The target is a stress-response A/B barrel domain-containing protein from Bacteroidota, possibly represented here by a single domain. Its site consists of a strand that mixes hydrophobic and acidic residues, with neighbouring helices and loops. The binder is an antibody Fv. All structures and binding outcomes described here are computed predictions, not measurements.

Target sequence: MKFYRPIVILVTVAMFMLTSCESSTNSPEKGIITHTVFFKLKHPKGSEAEKEFLAQAVALKSINTVMNMTQVTEIGQKNDFDLGLTMQFKNQADYDTYSNHPDHVEFVKNVWDKEVVDFMEIDYIVE

Starting Fv: VH: EVQLVESGAEVKKPGSSVKVSCKASGYTFSNYATHWVRQAPGQGLEWMGGIYLGRGYTYYAQKFQGRVTITADESTSTAYMELSSLRSEDTAVYYCARPKRNRLGVLAVWGQGTTVTVSS VL: QSALTQPASVSGSLGQSVTISCTGTSSDIGDYGLFSWYQQHPGKAPNLMIYETKRHSGVSNRFSGSKSGNTASLTISGLQAEDEADYYCSSIVSLSDRVFGGGTKLTVL

Predicted structure:
């Protein structure tokens, strides 16, 4: 039977094309929560301790609700921070899952609270 | 007109507790930490701890661990510091303060201070 | 131990300059801690003057801060009568560890 192949191909192509078009890398979709944190560490810039801190922080991207975690550097002159992390969540429930996740809780208690000297969090959505 | 307004002076007996309030206005209370600093008569400043409501984090200086409890009520924009097992050495002015930025930055806004006198 | 050492007092004449020192460890002052200066007039709450290398909003350019090694310095030029106050250095060394120096009384002669 050969007459049903066009339908399957169309559905597959449409599904693939929709997922391929999802790659709008410069603008988050409306309703997506962007979590940003900028911080200053007790460690000298470029030190092994700074690198170890950042590796532990970035490892939190393995929490399955975290999307697009990106390490950034503050270049502006209006603030005193050095480093930042950005990440996205589909909704508030996914954000709360991250915040309460054992790996995140343990990182905050054992690493963040001991090694950060100042920070600022800004959470936002696209209008 | 960011302001922190503290509760009135208190006279306490040794062994009792005191709870000082700090009412915030002119800013979004939950976006900032509130810290507590005390100053004994003729003495310097001493950080006691702080609270940030956005994550529910509370931080205590080691010296006060176990004796101080810092809380806040978002519905009234009010922070509280409770110090237990009071001693005469706890006689001081107790300040609340808010950081310049919304976390653990330097302390840019201060309450007027609450005098607590501990005497028998 | 997180202790910041300041002289108990300094003095200077109107129009002159004075410098108040604050000495700690490398983790308190060096490249690690978030360092600041506060002014306190008698019976008043402290006021933030300097944080790191920056003046707080509204603070006169007569006030400047610097650090070298484990010593931070507050310099006040063109001394005025209203500069007579207590001055505290402070350092944030972690989210749970914040310290003040013992304070320096500035007398304007």

Binder residues carry the prefix H: (heavy chain) or L: (light chain), and target residues carry none. Numbering is sequential along each chain. Each round mutates the parent, the best design so far.

## Round 1: H:Gly105 and L:Leu95

H:Gly105→Asn in CDR-H3 is paired with L:Leu95→Thr in CDR-L3. The glycine backbone hydrogen-bonds to Asp118. The leucine lies against Trp112, Asp113, Val116 and Phe119, and its backbone bonds to those of Asp113 and Val116.

Per the model, the pair probably impairs recognition, so the starting design remains the parent. No reliable pose emerges. Threonine may cover the hydrophobic patch poorly, or asparagine may crowd the strand.

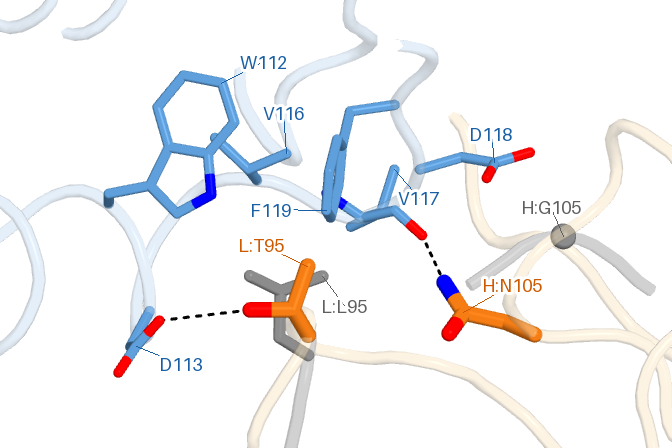
L:Leu95→Thr and H:Gly105→Asn, with old side chains in gray, new ones in orange, and target residues including Trp112, Asp118 and Phe119 in blue. The close-ups each come from a single predicted structure, whose polar contacts are dashed; a bond that most other predictions lack is treated as absent in the text.

## Round 2: H:Arg55 and L:Ile92

H:Arg55→Met accompanies L:Ile92→Met. The CDR-H2 arginine forms a salt bridge with Glu121 and both touches and hydrogen-bonds to Tyr95. The CDR-L3 isoleucine contacts Val117.

When these mutations are modelled, the complex is destabilized, and both are dropped. The new geometry is uncertain, but losing a positive charge beside an acidic strand is a plausible cost.

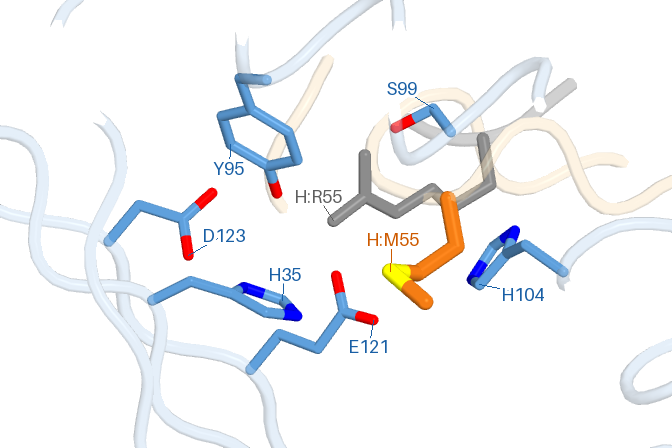
H:Arg55→Met, shown with Tyr95, Glu121 and Asp123.

## Round 3: L:Ile92

L:Ile92→Thr places a smaller, more polar side chain at the contact with Val117.

Applied to the parent, it is predicted to favor binding and is carried forward. Threonine, β-branched like isoleucine, still meets Val117. Elsewhere, H:Asn102 gains a hydrogen bond to Asn79, while H:Arg103 gives up its Phe119 contact and Glu121 salt bridge to pair with Asp80. The benefit may come from this rearrangement of CDR-H3.

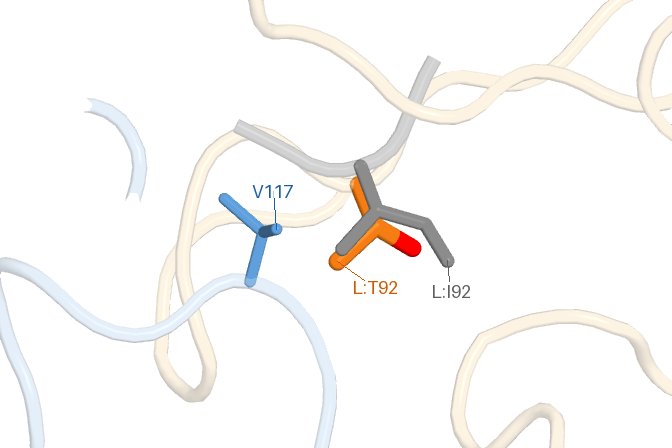
L:Ile92→Thr beside Val117.

## Round 4: L:Ser94

L:Ser94→Met replaces a CDR-L3 serine that hydrogen-bonds to the Asp113 backbone and rests against Lys114.

The variant is expected to lose a great deal of affinity and is set aside. Its contacts cannot be assigned with confidence. Methionine lacks the hydroxyl and may be too long to fit at the end of this helix.

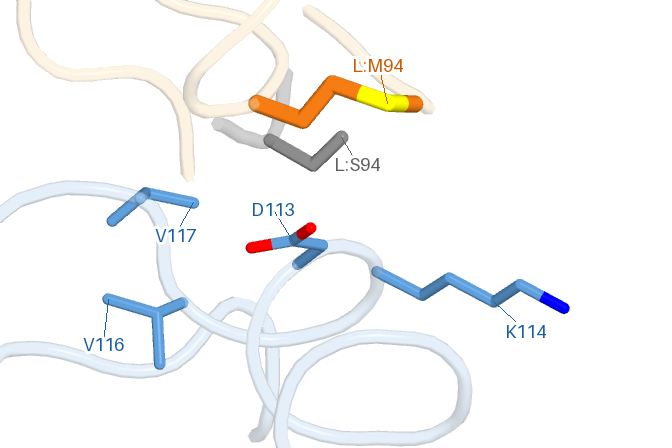
L:Ser94→Met, shown with Asp113, Lys114, Val116 and Val117.

## Round 5: L:Ser94 again

L:Ser94→Gln offers Asp113 and Lys114 a long polar side chain in place of the same serine.

The predicted effect on binding, judged against the parent, is a reduction, and serine stays. The pose is again unresolved. Since glutamine can form hydrogen bonds, the two substitutions together suggest that small size matters here.

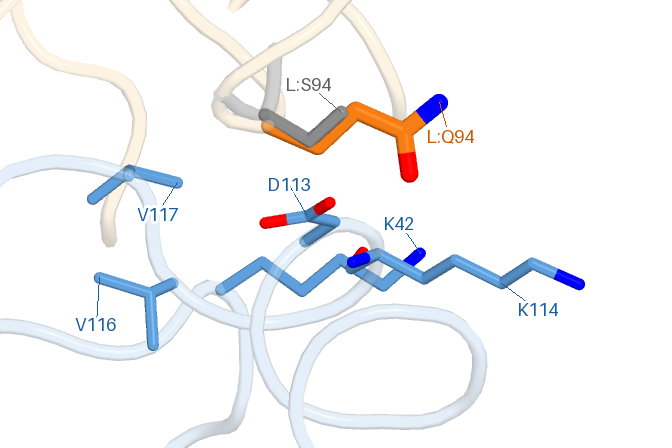
L:Ser94→Gln, shown with Lys42, Asp113 and Lys114.

## Round 6: H:Arg103 and L:Leu95

H:Arg103→Gln removes the charge paired with Asp80, while L:Leu95→Phe enlarges the residue lying against Trp112, Val116 and Phe119.

Together they yield a binder predicted to grip the target less firmly, and neither is kept. With no dependable pose, the cause could be the missing salt bridge, a poorly fitting ring, or both.

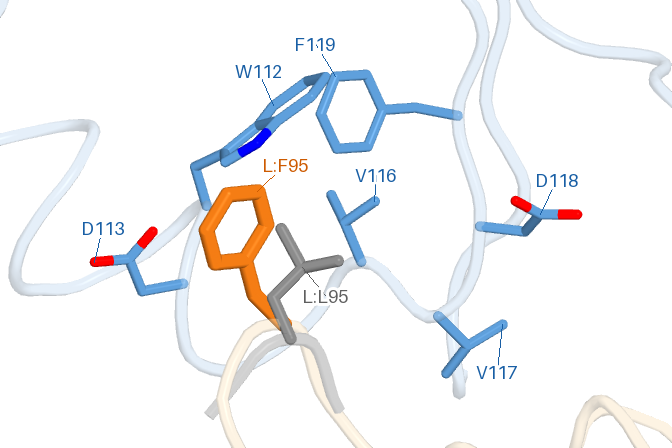
L:Leu95→Phe, shown with Trp112, Val116 and Phe119.

## Round 7: H:Arg55 and H:Tyr59

H:Arg55→Phe and H:Tyr59→Lys both alter CDR-H2. In this parent, the arginine engages Tyr95 and forms a salt bridge with Asp123, and the tyrosine touches and hydrogen-bonds to Asp113.

Per the model, the combination probably impairs recognition severely, and the parent stands. The variant cannot be placed reliably. As in round 2, removing H:Arg55 may be costly, although neither round tests that alone.

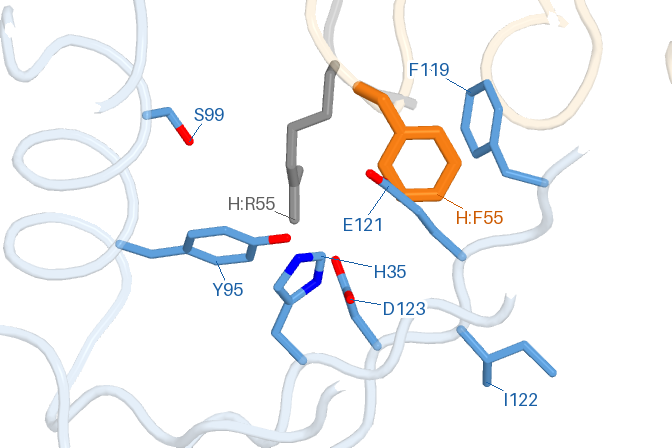
H:Arg55→Phe, with the variant laid onto the parent's pose near Tyr95, Glu121 and Asp123.

## Round 8: H:Val106 and L:Asp97

H:Val106→Ala and L:Asp97→Tyr change one residue in each CDR3 loop. Neither original residue makes a persistent target contact.

When the pair is modelled, the complex is strongly destabilized, and the mutations are discarded. No trustworthy pose results, and contacts do not explain the loss. One or both residues may support the shape of the loops.

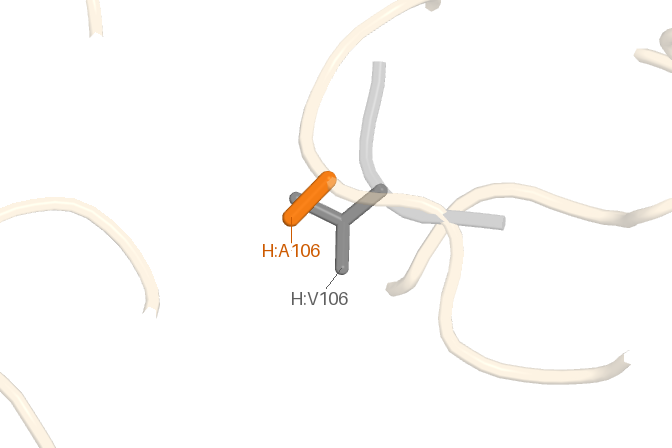
H:Val106→Ala, with no target residue close enough to be drawn.

## Round 9: H:Pro99 and L:Ser96

H:Pro99→Gly is combined with L:Ser96→Glu. The CDR-H3 proline has no lasting contact with the target, whereas the CDR-L3 serine hydrogen-bonds to the Asp113 backbone.

Applied to the parent, the pair is predicted to favor binding strongly, and both mutations are carried forward. The glutamate forms a salt bridge with Lys114, although it also lies against the like-charged Asp113. The glycine makes no steady contact, and H:Tyr57 now meets Phe119. The new charge pair may outweigh the repulsion, and glycine may let CDR-H3 relax, but their shares cannot be separated.

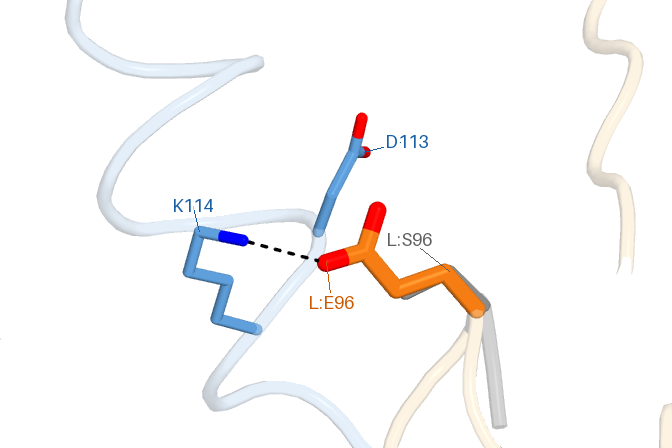
L:Ser96→Glu beside Asp113 and Lys114.

## Round 10: H:Leu53 and H:Arg103

H:Leu53→Ala and H:Arg103→Ser shorten two side chains. The CDR-H2 leucine only grazes Glu121. The arginine forms salt bridges with Asp80 and Asp118 but sits near the positive Lys40.

The variant is expected to gain affinity and becomes the parent. Serine hydrogen-bonds to Asp118, and alanine has no regular target partner. A small neutral donor may suit this patch of mixed charge by engaging Asp118 without repelling Lys40, though the alanine could also contribute.

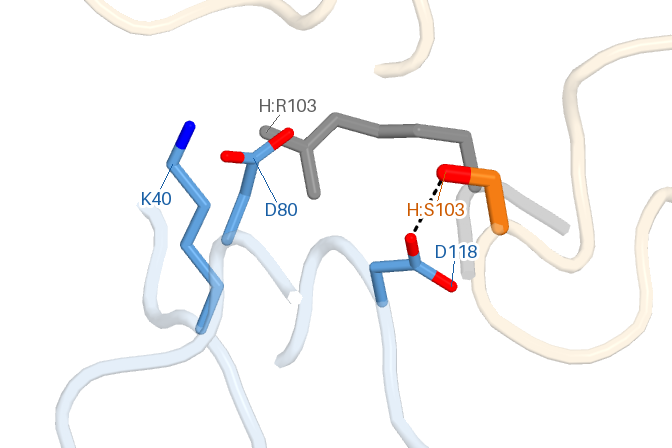
H:Arg103→Ser, shown with Lys40, Asp80 and Asp118.

## Round 11: H:Ser103 and H:Leu104

H:Ser103→Arg restores the arginine, alongside H:Leu104→Ala. Both outgoing residues hydrogen-bond to Asp118, the leucine through its backbone, and the leucine side chain leans on Phe119.

The computed effect on binding is a reduction, so the parent is retained. Arginine pairs with Asp80 again but does not replace the serine's bond to Asp118. Alanine keeps the backbone bond and loses Phe119. The regained salt bridge apparently fails to offset these losses.

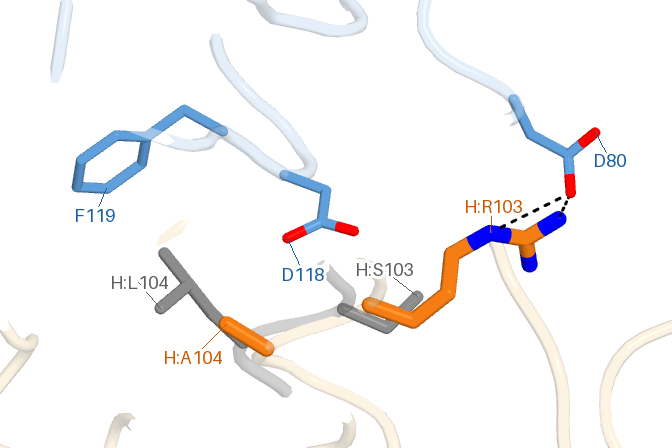
H:Ser103→Arg and H:Leu104→Ala, shown with Asp80, Asp118 and Phe119.

## Round 12: H:Tyr57

H:Tyr57→His changes a CDR-H2 ring that lies against Phe119 and Glu121 and hydrogen-bonds to the latter.

It yields a binder predicted to grip about as firmly as the parent, which keeps its tyrosine. Histidine instead touches Val108 and Asp113, hydrogen-bonding to the aspartate, while H:Arg55 loses its packing against Glu121. One set of contacts seems to compensate for the other.

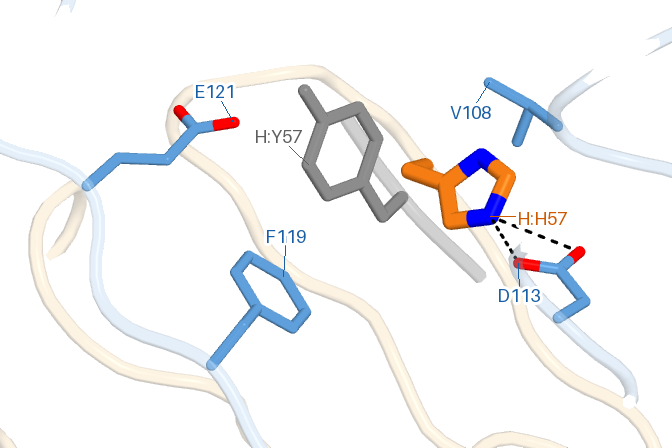
H:Tyr57→His, shown with Val108, Asp113, Phe119 and Glu121.

## Round 13: H:Tyr59

H:Tyr59→Arg puts a positive charge where the tyrosine rests against Asp113.

Per the model, it probably impairs recognition, and it is not adopted. Arginine keeps the contact and adds a salt bridge with Asp113. However, H:Tyr57 switches its hydrogen bond from Glu121 to Asp113, and H:Arg55 no longer packs against Glu121. The new charge pair may cost more in disturbed neighbours than it returns.

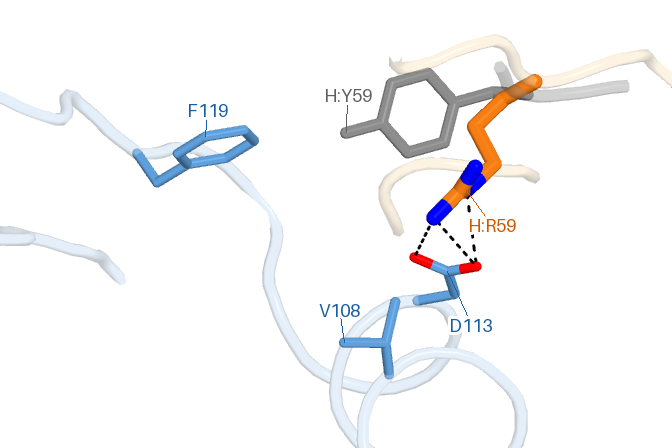
H:Tyr59→Arg, shown with Val108, Asp113 and Phe119.

## Round 14: H:Arg101 and L:Ser94

H:Arg101→Glu reverses the charge of a CDR-H3 residue touching Met120, and L:Ser94→Thr adds a methyl group beside Lys114.

The variant is expected to lose much affinity and is rejected. Threonine still touches Lys114, but the glutamate finds no steady partner and the pose shifts. L:Thr92 leaves Val117, and L:Leu95 loses its backbone bond to Asp113. Repulsion from the acidic surface, crowding at L:94, or both may be responsible.

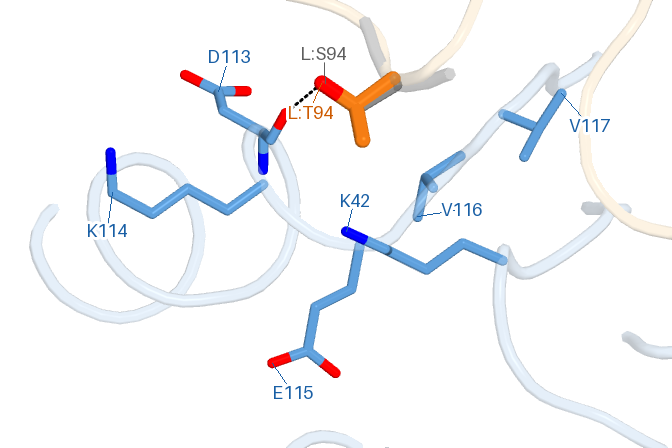
L:Ser94→Thr, shown with Asp113, Lys114 and Val117.

## Round 15: L:Glu96

L:Glu96→His removes the carboxylate that pairs with Lys114 and lies close to Asp113.

Judged against the parent, the predicted effect on binding is a reduction, and glutamate stays. Histidine touches and hydrogen-bonds to Asp113, but the salt bridge is gone. Elsewhere, L:Tyr32 loses Pro44 and H:Asn102 gains packing against Asn79. This single mutation suggests that pairing with Lys114 is worth the nearby like charge.

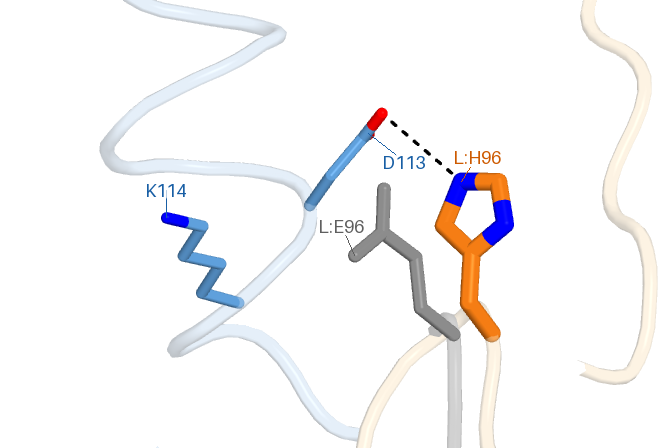
L:Glu96→His beside Asp113 and Lys114.

## Round 16: H:Asn102

H:Asn102→Lys replaces a CDR-H3 residue that hydrogen-bonds to Asn79 and touches Phe81.

The resulting binder is predicted to hold the target about as firmly as the parent, and the mutation is not carried forward. Lysine lies against Met120 instead, and the H:Gly105 backbone gains a hydrogen bond to Asp118. Gains on the strand appear to balance losses on the loop.

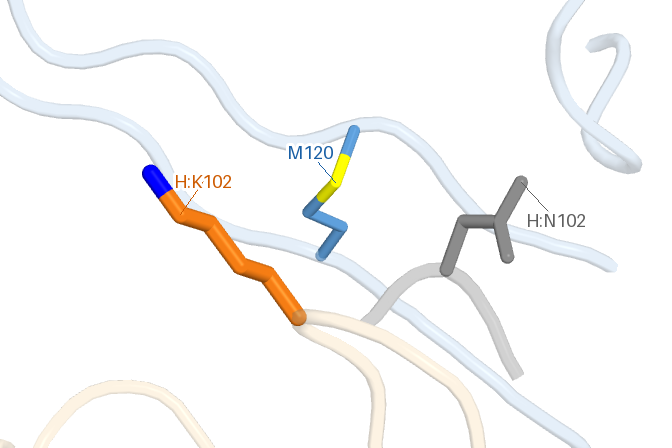
H:Asn102→Lys near Met120, with the parent laid onto the new pose.

## The final design

The best design is the parent established in round 10, which is predicted to bind far better than the starting Fv. It carries H:Leu53→Ala, H:Pro99→Gly, H:Arg103→Ser, L:Ile92→Thr and L:Ser96→Glu.

Final Fv: VH: EVQLVESGAEVKKPGSSVKVSCKASGYTFSNYATHWVRQAPGQGLEWMGGIYAGRGYTYYAQKFQGRVTITADESTSTAYMELSSLRSEDTAVYYCARGKRNSLGVLAVWGQGTTVTVSS VL: QSALTQPASVSGSLGQSVTISCTGTSSDIGDYGLFSWYQQHPGKAPNLMIYETKRHSGVSNRFSGSKSGNTASLTISGLQAEDEADYYCSSTVSLEDRVFGGGTKLTVL

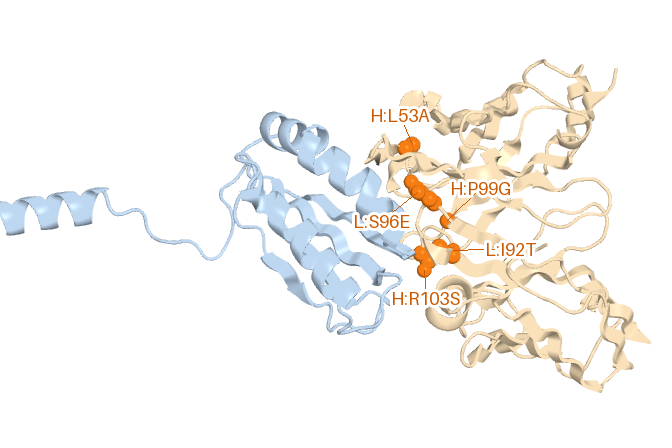
The whole final complex, with the target in pale blue, the binder in pale orange and side chains that differ from the start as orange spheres.

## What the target wants

In the final interface, which is modelled with confidence, CDR-L3 holds the junction of helix and strand. The predictions favor a small serine at L:94, a glutamate at L:96 to pair with Lys114, and threonine over isoleucine at L:92. L:Leu95 supplies both hydrophobic packing and backbone hydrogen bonds, although its replacements are tested only in pairs.

Along the strand, the favored design surrounds Phe119 with H:Tyr52, H:Tyr57 and H:Leu104, offers Asp118 a small hydrogen-bond donor at H:103, and meets Glu121 and Asp123 with the positive H:Arg55. H:Arg101 rests on Met120, and L:Lys54 pairs with Asp80 in the adjacent loop. Histidine at H:57 and lysine at H:102 are tolerated.

The predictions disfavor long side chains at L:94, histidine at L:96 and arginine at H:59. Paired mutations also advise caution in replacing H:Arg55, shortening H:Leu104, making H:101 acidic, or altering H:Val106 and L:Asp97 despite their lack of steady contacts. An added salt bridge appears useful only when the surrounding packing and hydrogen bonds survive it.